# Nanobody design against a LytR/CpsA/Psr regulator domain

The target is the LytR/CpsA/Psr regulator C-terminal domain-containing protein from unclassified Pseudonocardia, possibly just one domain of it.

Target sequence: MQVVNASSRSGLAGEVSETLNSLGFDVGEPESADQPTTETVIRFSPDQAAAAEVLRATVPSASEVPDPGSTNVLQLVLGQSFDDVVRAPSEPIALAAPTTEASAEPAVTCT

Starting nanobody, numbered sequentially: QVQLVESGGGSVQPGESLRLSCQASGRGFEKLILAWYRQAPGKQRELVARISNIGLLLYGDSAWGRFTISRDNTRNTVYLQMTSLNVEDTAVYYCNGQEWDPDTFRHYGEYWGRGTQVTVSS

Computed backbone of the complex, before any changes:
């Protein structure tokens, strides 16, 4: 997935990307939009609908926006409405196939 | 070299509130990612809340809707405001600080306080 900074706040997409990575999301390099937007949205293709639901629970201020003409799209677009809040689930996130993770990290938070 | 000291723990009844404080000594508090963790007897330590140096908030399920993390960089202090406490919140609460290098995007220093006990019992 990708995080896109469409806010006026420098560094926000990088911080959100790192936070989501720590929760088990497979997040690529953060991107910046050419222009700020108001809304915070989750843009997703039909094949990513289950992952979009998990992401929506993790970023409660975001609205889901389907992209029915695409495949393999999952983007969190941080608009000016982003409230700075991310919610960590008590259970590990199972968005990617579990066999591809480096073997240490679904639930271990220390040591 | 940062040292973290928690305070504000104690015994309260269910439904009451507590505010935990964590005082940092040393330089560079404003660059730290700060967090509260807790560990109940026989359980794994879990994230309660985290606040980044730019104000990004991460709340765990146990904290959602009840706890608020905040920071005051002028006092080198991070706070955890806890409301609507229940017996399941009984734990040792640990302050955590993590250094982050924005140029390399790497976390490279981590500091823990010794913890403060919170007990919720009727």
């Amino acid at each position: 997935m990708q995080v896109v900074n469409a806010s006026s706040r420098s560094g926000l997409a990088g911080e959100v990307s790192e936070t989501l990575n720590s929760l088990g999301f497979d997040v690529g390099e953060p991107e910046s939009a050419d222009q700020p937007t108001t809304e915070t949205v989750i843009r997703f293709s039909p094949d990513q609908a289950a992952a979009a639901e998990v992401l929506r629970a993790t970023v409660p201020s975001a609205s889901e926006v389907p992209d029915p003409g695409s495949t393999n799209v999952l983007q969190l677009v941080l608009g000016q409405s982003f409230d700075d809040v991310v919610r960590a689930p008590s259970e590990p996130i199972a968005l990617a196939a579990p066999t591809t993770e480096a073997s240490a990290e679904p639930a271990v938070t220390c040591t | 070299q940062v040292q973290l000291v928690e305070s504000g723990g104690g015994s309260v009844q269910p439904g009451e509130s507590l505010r935990l404080s964590c005082q940092a000594s040393g330089r560079g508090f404003e660059k730290l990612i700060l967090a509260w963790y807790r560990q109940a007897p026989g359980k794994q330590r879990e994230l309660v809340a985290r606040i980044s140096n730019i104000g990004l908030l991460l709340y765990g399920d146990s904290a959602w809707g009840r706890f608020t993390i905040s920071r005051d960089n002028t006092r080198n202090t991070v706070y955890l405001q806890m409301t609507s406490l229940n017996v399941e919140d009984t734990a040792v609460y640990y302050c955590n600080g993590q250094e982050w290098d924005p140029d390399t995007f790497r976390h490279y220093g981590e500091y823990w306080g010794r913890g403060t006990q919170v007990t919720v019992s009727s």

Every structure and binding effect described here is predicted by computation, not measured.

## 1. L58->P

In the binder's CDR2 loop, L58 rests against the target's T19, L23, V86, R87 and A88. Can proline take its place?

Result: The modelled interaction gets far weaker, with no reliable pose. Proline probably shortens the side chain's reach and distorts the backbone. The starting design remains the reference, the best so far.

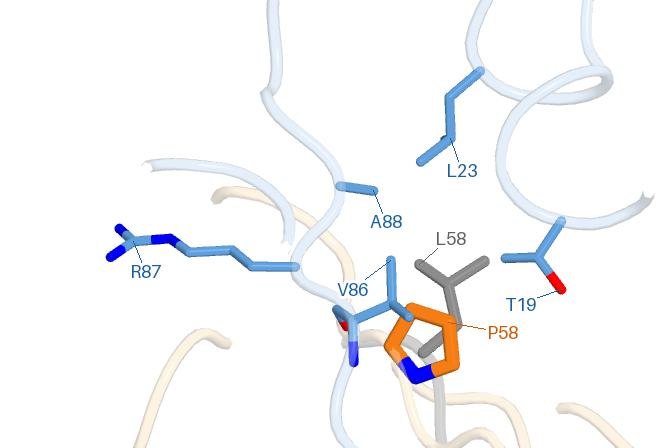
L58->P is overlaid on the earlier pose near target T19, L23 and V86, with the old side chain gray, the new orange and target residues blue. In every panel, a dashed line is a polar contact in that particular model; the description keeps to bonds found in a majority of the models.

## 2. L56->F

The binder's L56, also in CDR2, touches target E15, V16, F82 and D84. What does an aromatic ring do here?

Result: This candidate has a much weaker modelled interaction and an uncertain placement. The ring may be too bulky for the space.

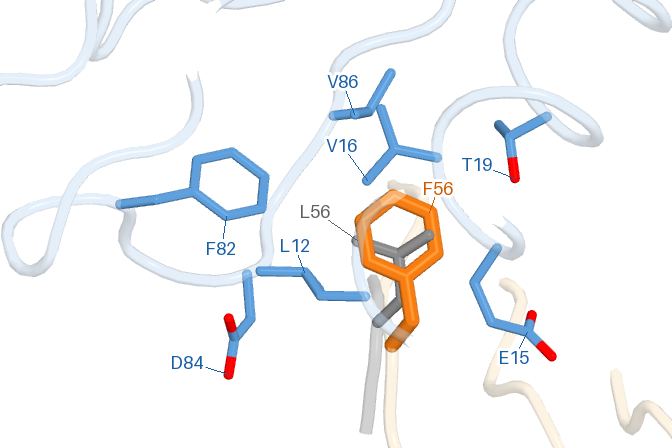
L56->F is shown with target E15, V16, F82 and D84.

## 3. R50->W

R50 in CDR2 hydrogen-bonds to target T19. How does tryptophan compare?

Result: The modelled interaction weakens sharply, and no trustworthy pose emerges. A rigid, uncharged ring probably cannot reproduce arginine's flexible polar reach.

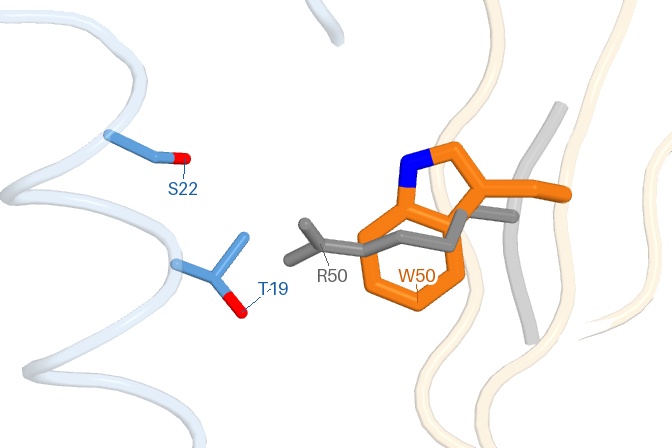
R50->W appears beside target T19 and S22.

## 4. L57->I

L57 in CDR2 forms backbone-to-backbone hydrogen bonds with target D84 and V86 and leans on V85. Does its isomer behave differently?

Result: The modelled interaction is essentially unchanged, so the reference stays. I57 keeps all these contacts, although the binder's framework residue D61 loses a backbone bond to target A88.

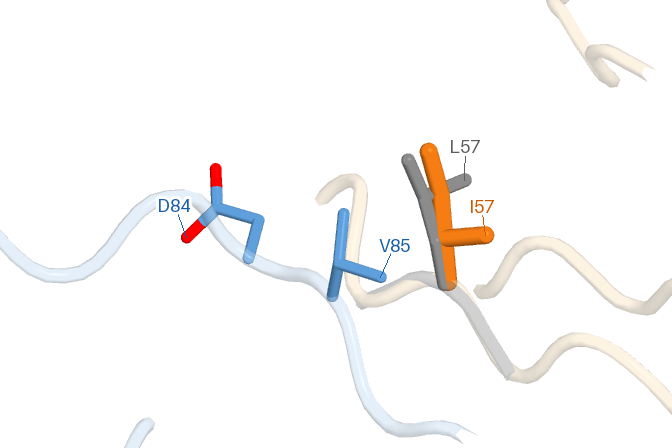
L57->I is drawn with target D84 and V85.

## 5. L56->I

What happens if binder L56, against target E15, V16, F82 and D84, branches closer to its backbone?

Result: The modelled interaction gets stronger, and this candidate becomes the reference. I56 touches target V16, T19 and D84. In CDR3, W100 gains contact with target E15, and F105 with S17 and E18. Binder Y59 loses contact with target V85, and D61 its bond to A88. Isoleucine's shape may let the binder settle better against the helix carrying E15.

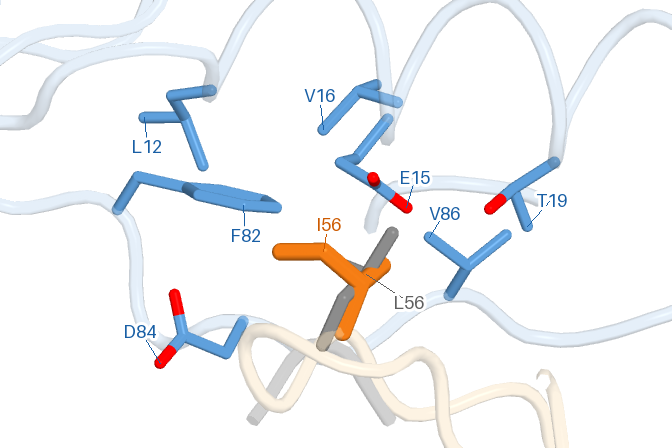
L56->I is shown among target E15, V16, T19 and D84.

## 6. L58->Q

Binder L58 lies against target T19, L23 and V86 through A88. Can polar glutamine fill that space?

Result: A far weaker modelled interaction follows, without a dependable pose. Burying an amide beside the nonpolar L23 and V86 probably costs hydrogen bonds to water.

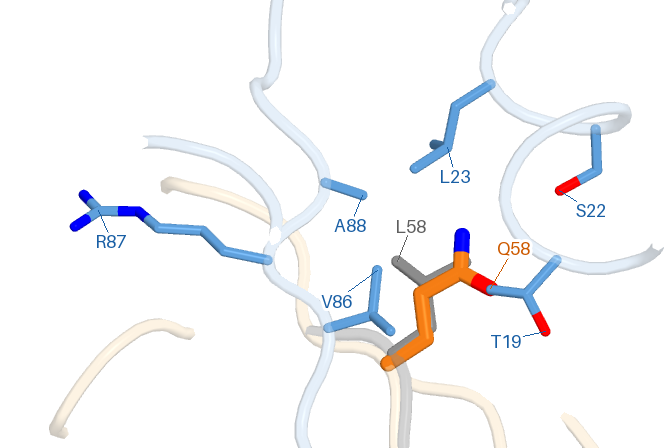
L58->Q appears with target T19, L23 and V86.

## 7. I56->R

The binder's I56 contacts target V16, T19 and D84. What does a positive charge do near that aspartate?

Result: The modelled interaction becomes much weaker, and the binder cannot be placed with confidence. Arginine, like phenylalanine, may be too large, and its charge would sit beside nonpolar V16.

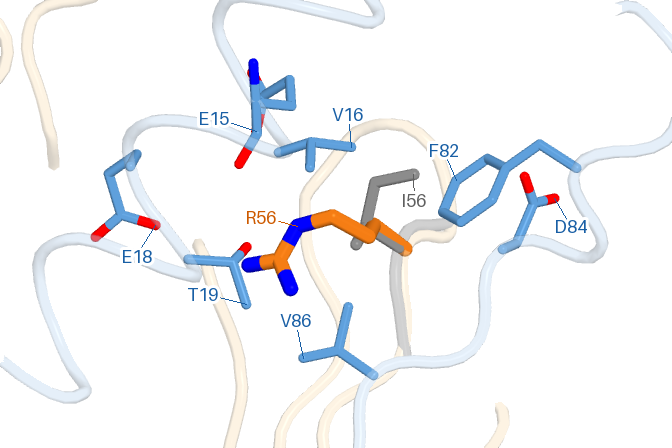
I56->R is overlaid on the earlier pose near target E15, V16 and D84.

## 8. L58->F

Binder L58 meets target T19, L23, V86, R87 and A88. How does a larger hydrophobic residue fare?

Result: The modelled interaction is far weaker, and the pose is unresolved. Together with proline and glutamine, this suggests that the site needs leucine's shape as well as its nonpolar character.

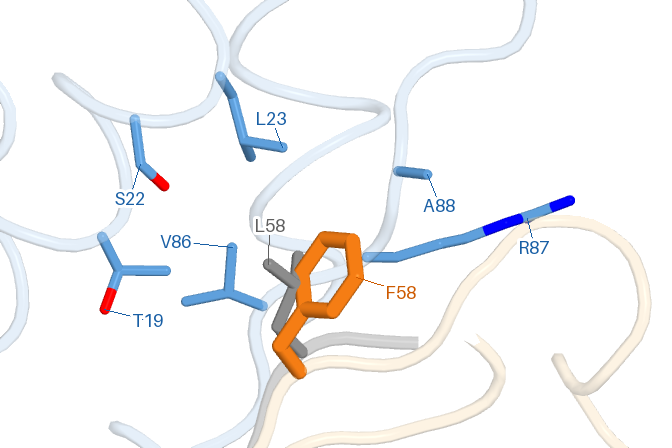
L58->F is drawn among target T19, L23, V86 and A88.

## 9. L57->I

Binder L57 bonds to the backbone of target D84 and V86 and touches V85. What does isoleucine do now that I56 is its neighbor?

Result: This time the modelled interaction gets weaker. The backbone bonds survive, while contact with V85 passes to binder Y59. In CDR3, F105 loses target S17 and E18, and H107 stops packing against E18. Those distant losses may explain the change, which shows that a replacement's effect can depend on its neighbors.

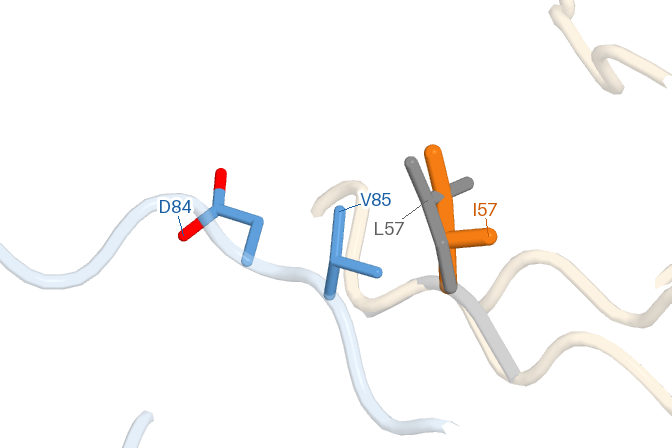
L57->I is shown beside target D84 and V85.

## 10. N53->Q

N53 in CDR2 only grazes target E15. Does an extra methylene matter?

Result: The modelled interaction strengthens, and Q53 joins I56 in the reference. Q53 hydrogen-bonds to E15 through its backbone, so the longer side chain probably acts indirectly, by adjusting the loop.

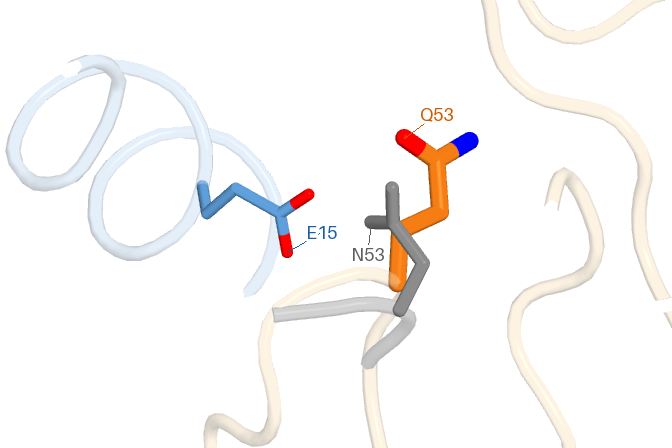
N53->Q appears next to target E15.

## 11. L57->W

Binder L57 pairs with the backbone of target D84 and V86 and rests on V85. What does tryptophan's broad ring change?

Result: The modelled interaction is weaker. W57 keeps every contact and adds packing against D84, so the contacts do not account for the decline.

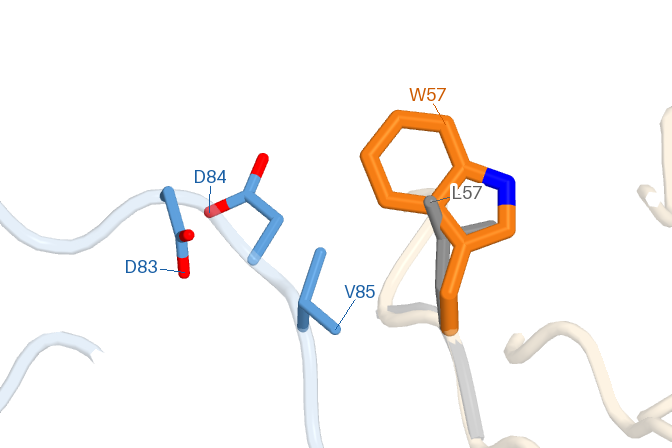
L57->W is drawn with target D83, D84 and V85.

## 12. S52->G

S52 in CDR2 hydrogen-bonds to target E15. What follows when its side chain is removed?

Result: A stronger modelled interaction makes this candidate the reference. G52 hardly reaches E15, but the backbones of binder G55 and I56 now bond to it, and I56 also packs against it. Removing serine probably lets the loop close around the glutamate, trading one hydrogen bond for others.

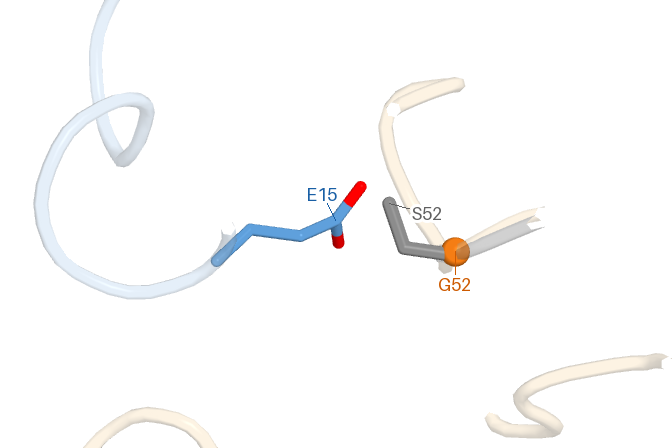
S52->G is shown at target E15, with the old binder overlaid on the new pose.

## 13. Y59->F

Y59 in CDR2 makes backbone-to-backbone bonds with target V86 and A88. Does its hydroxyl matter?

Result: The modelled interaction holds about level, and the reference keeps tyrosine. F59 retains both bonds and touches target V85, so the hydroxyl appears dispensable.

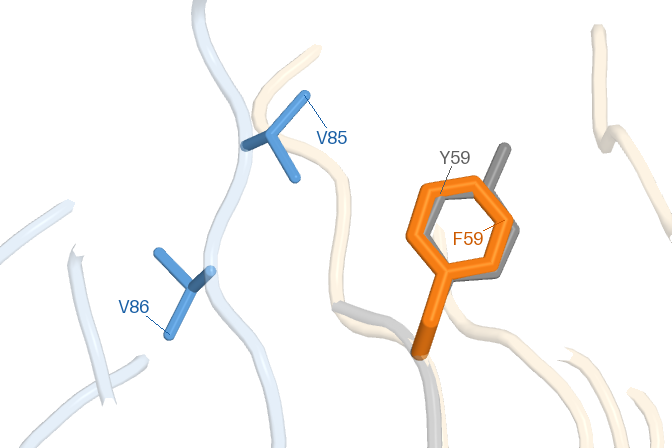
Y59->F appears beside target V85 and V86.

## 14. I54->H

I54 in CDR2 packs against target L12 and E15, and its backbone bonds to E15. How does histidine suit this spot?

Result: The modelled interaction gets weaker. H54 keeps its E15 contacts, adds hydrogen bonds to target R9 and E15 and touches G11, but leaves L12. Binder I56 gains target F82, while I33 in CDR1 loses E18. The new polar bonds may not repay the lost hydrophobic contact with L12.

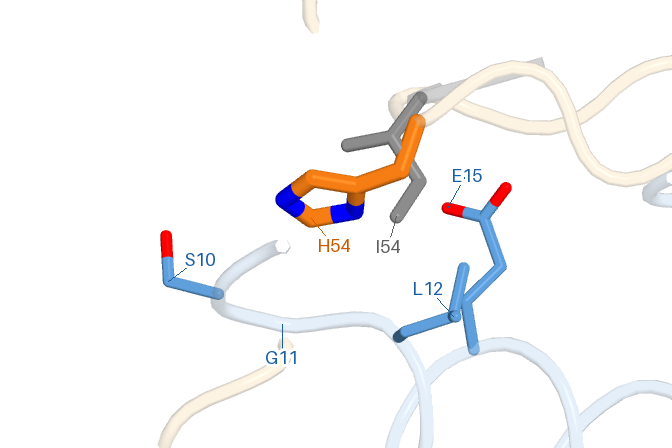
I54->H is drawn with target G11, L12 and E15.

## 15. Y59->N

Binder Y59 holds target V86 and A88 through its backbone. Can a small polar residue serve?

Result: The modelled interaction weakens, although N59 keeps both bonds. The contacts offer no explanation, but asparagine may support this extended backbone less well than an aromatic residue.

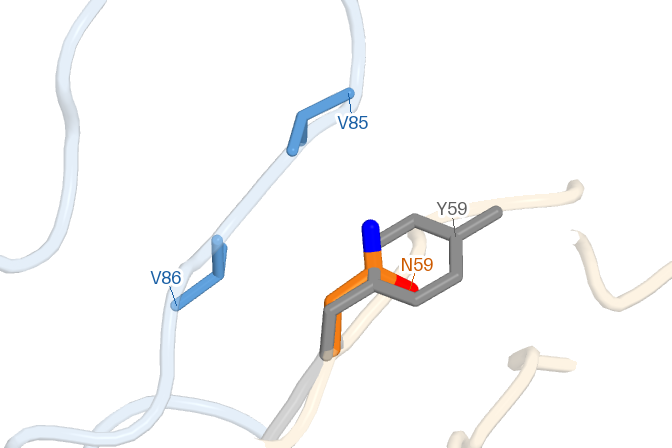
Y59->N is shown near target V85 and V86.

## 16. Y59->R

What about a long, charged side chain at binder Y59, the backbone partner of target V86 and A88?

Result: This candidate also has a weaker modelled interaction with both bonds intact. Since only phenylalanine matches tyrosine, the ring itself seems useful, in a way the contacts do not reveal.

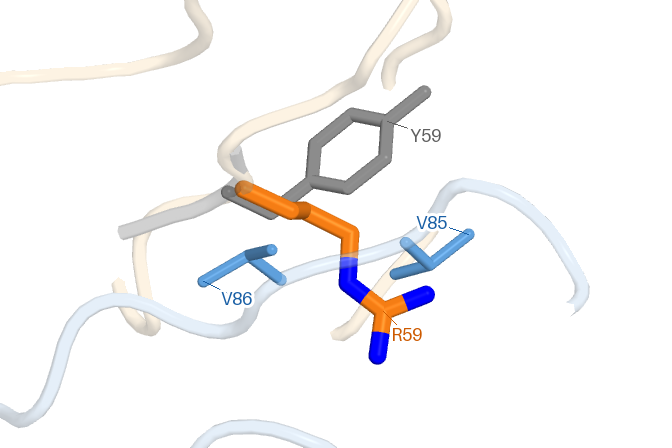
Y59->R appears with target V85 and V86.

## 17. L57->K

Binder L57 touches target V85 between its backbone bonds to D84 and V86. What does lysine do here?

Result: There is little change in the modelled interaction, and leucine stays. K57 keeps the backbone bonds, while binder Y59 takes over contact with V85. Leucine's own packing on V85 therefore seems replaceable.

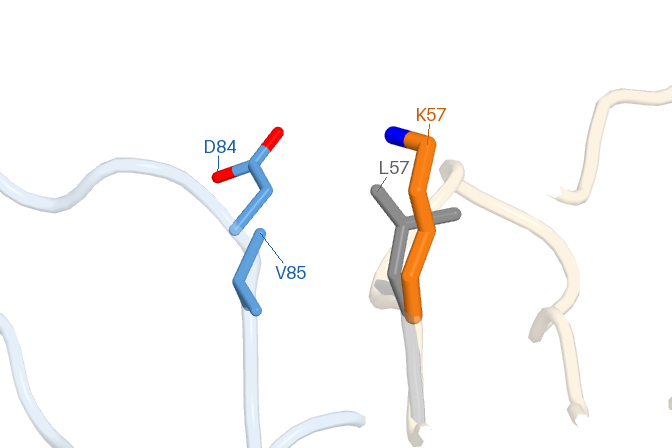
L57->K is drawn beside target D84 and V85.

## 18. G55->R

G55 in CDR2 bonds to target E15 through its backbone. How does arginine fare beside that acid?

Result: The modelled interaction stays about the same, and the reference is retained. R55 keeps the backbone bond without forming a salt bridge, and binder I54 gains contact with target G11. The new side chain seems to add little.

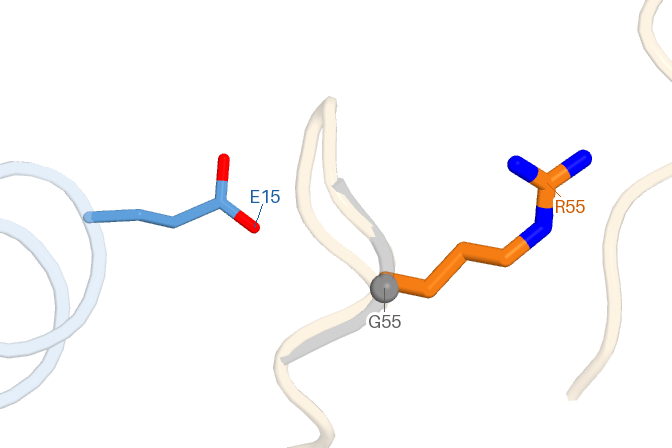
G55->R is shown next to target E15.

## The best design

The best design carries L56->I, N53->Q and S52->G. Its modelled interaction is far stronger than the starting nanobody's, and its interface is predicted with confidence.

Final sequence: QVQLVESGGGSVQPGESLRLSCQASGRGFEKLILAWYRQAPGKQRELVARIGQIGILLYGDSAWGRFTISRDNTRNTVYLQMTSLNVEDTAVYYCNGQEWDPDTFRHYGEYWGRGTQVTVSS

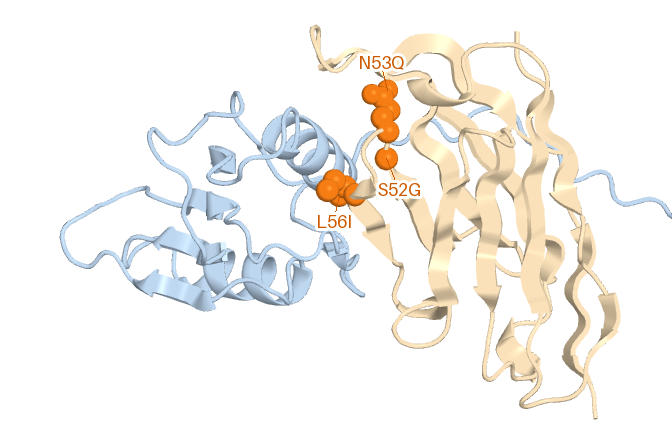
The final complex shows the target in pale blue, the binder in pale orange and the changed side chains as orange spheres.

## What this target wants

The predictions favor a CDR2 that does two jobs. Binder residues 53 to 56 surround target E15 with backbone hydrogen bonds, helped by glycine at 52 and glutamine at 53. Residues 57 and 59 pair with the backbone of target D84, V86 and A88.

For side chains, they favor isoleucine at 54 against target L12, isoleucine at 56 against V16, leucine at 58 against L23 and V86, and an aromatic ring at 59. Position 55 tolerates arginine and 57 tolerates lysine. Binder R50 ends up in a salt bridge with target E18 and is best kept.

Other contacts, not tested by replacement, complete the modelled interface. Binder I33, W100 and H107 meet target E18, and F105 touches G14 and P30. In the framework, D61 forms a salt bridge with target R87, and W64 rests on P60, V85 and R87.

The predictions most strongly disfavor tryptophan at 50, phenylalanine or arginine at 56, and proline, glutamine or phenylalanine at 58. They also count against histidine at 54, asparagine or arginine at 59, and tryptophan or isoleucine at 57 alongside I56.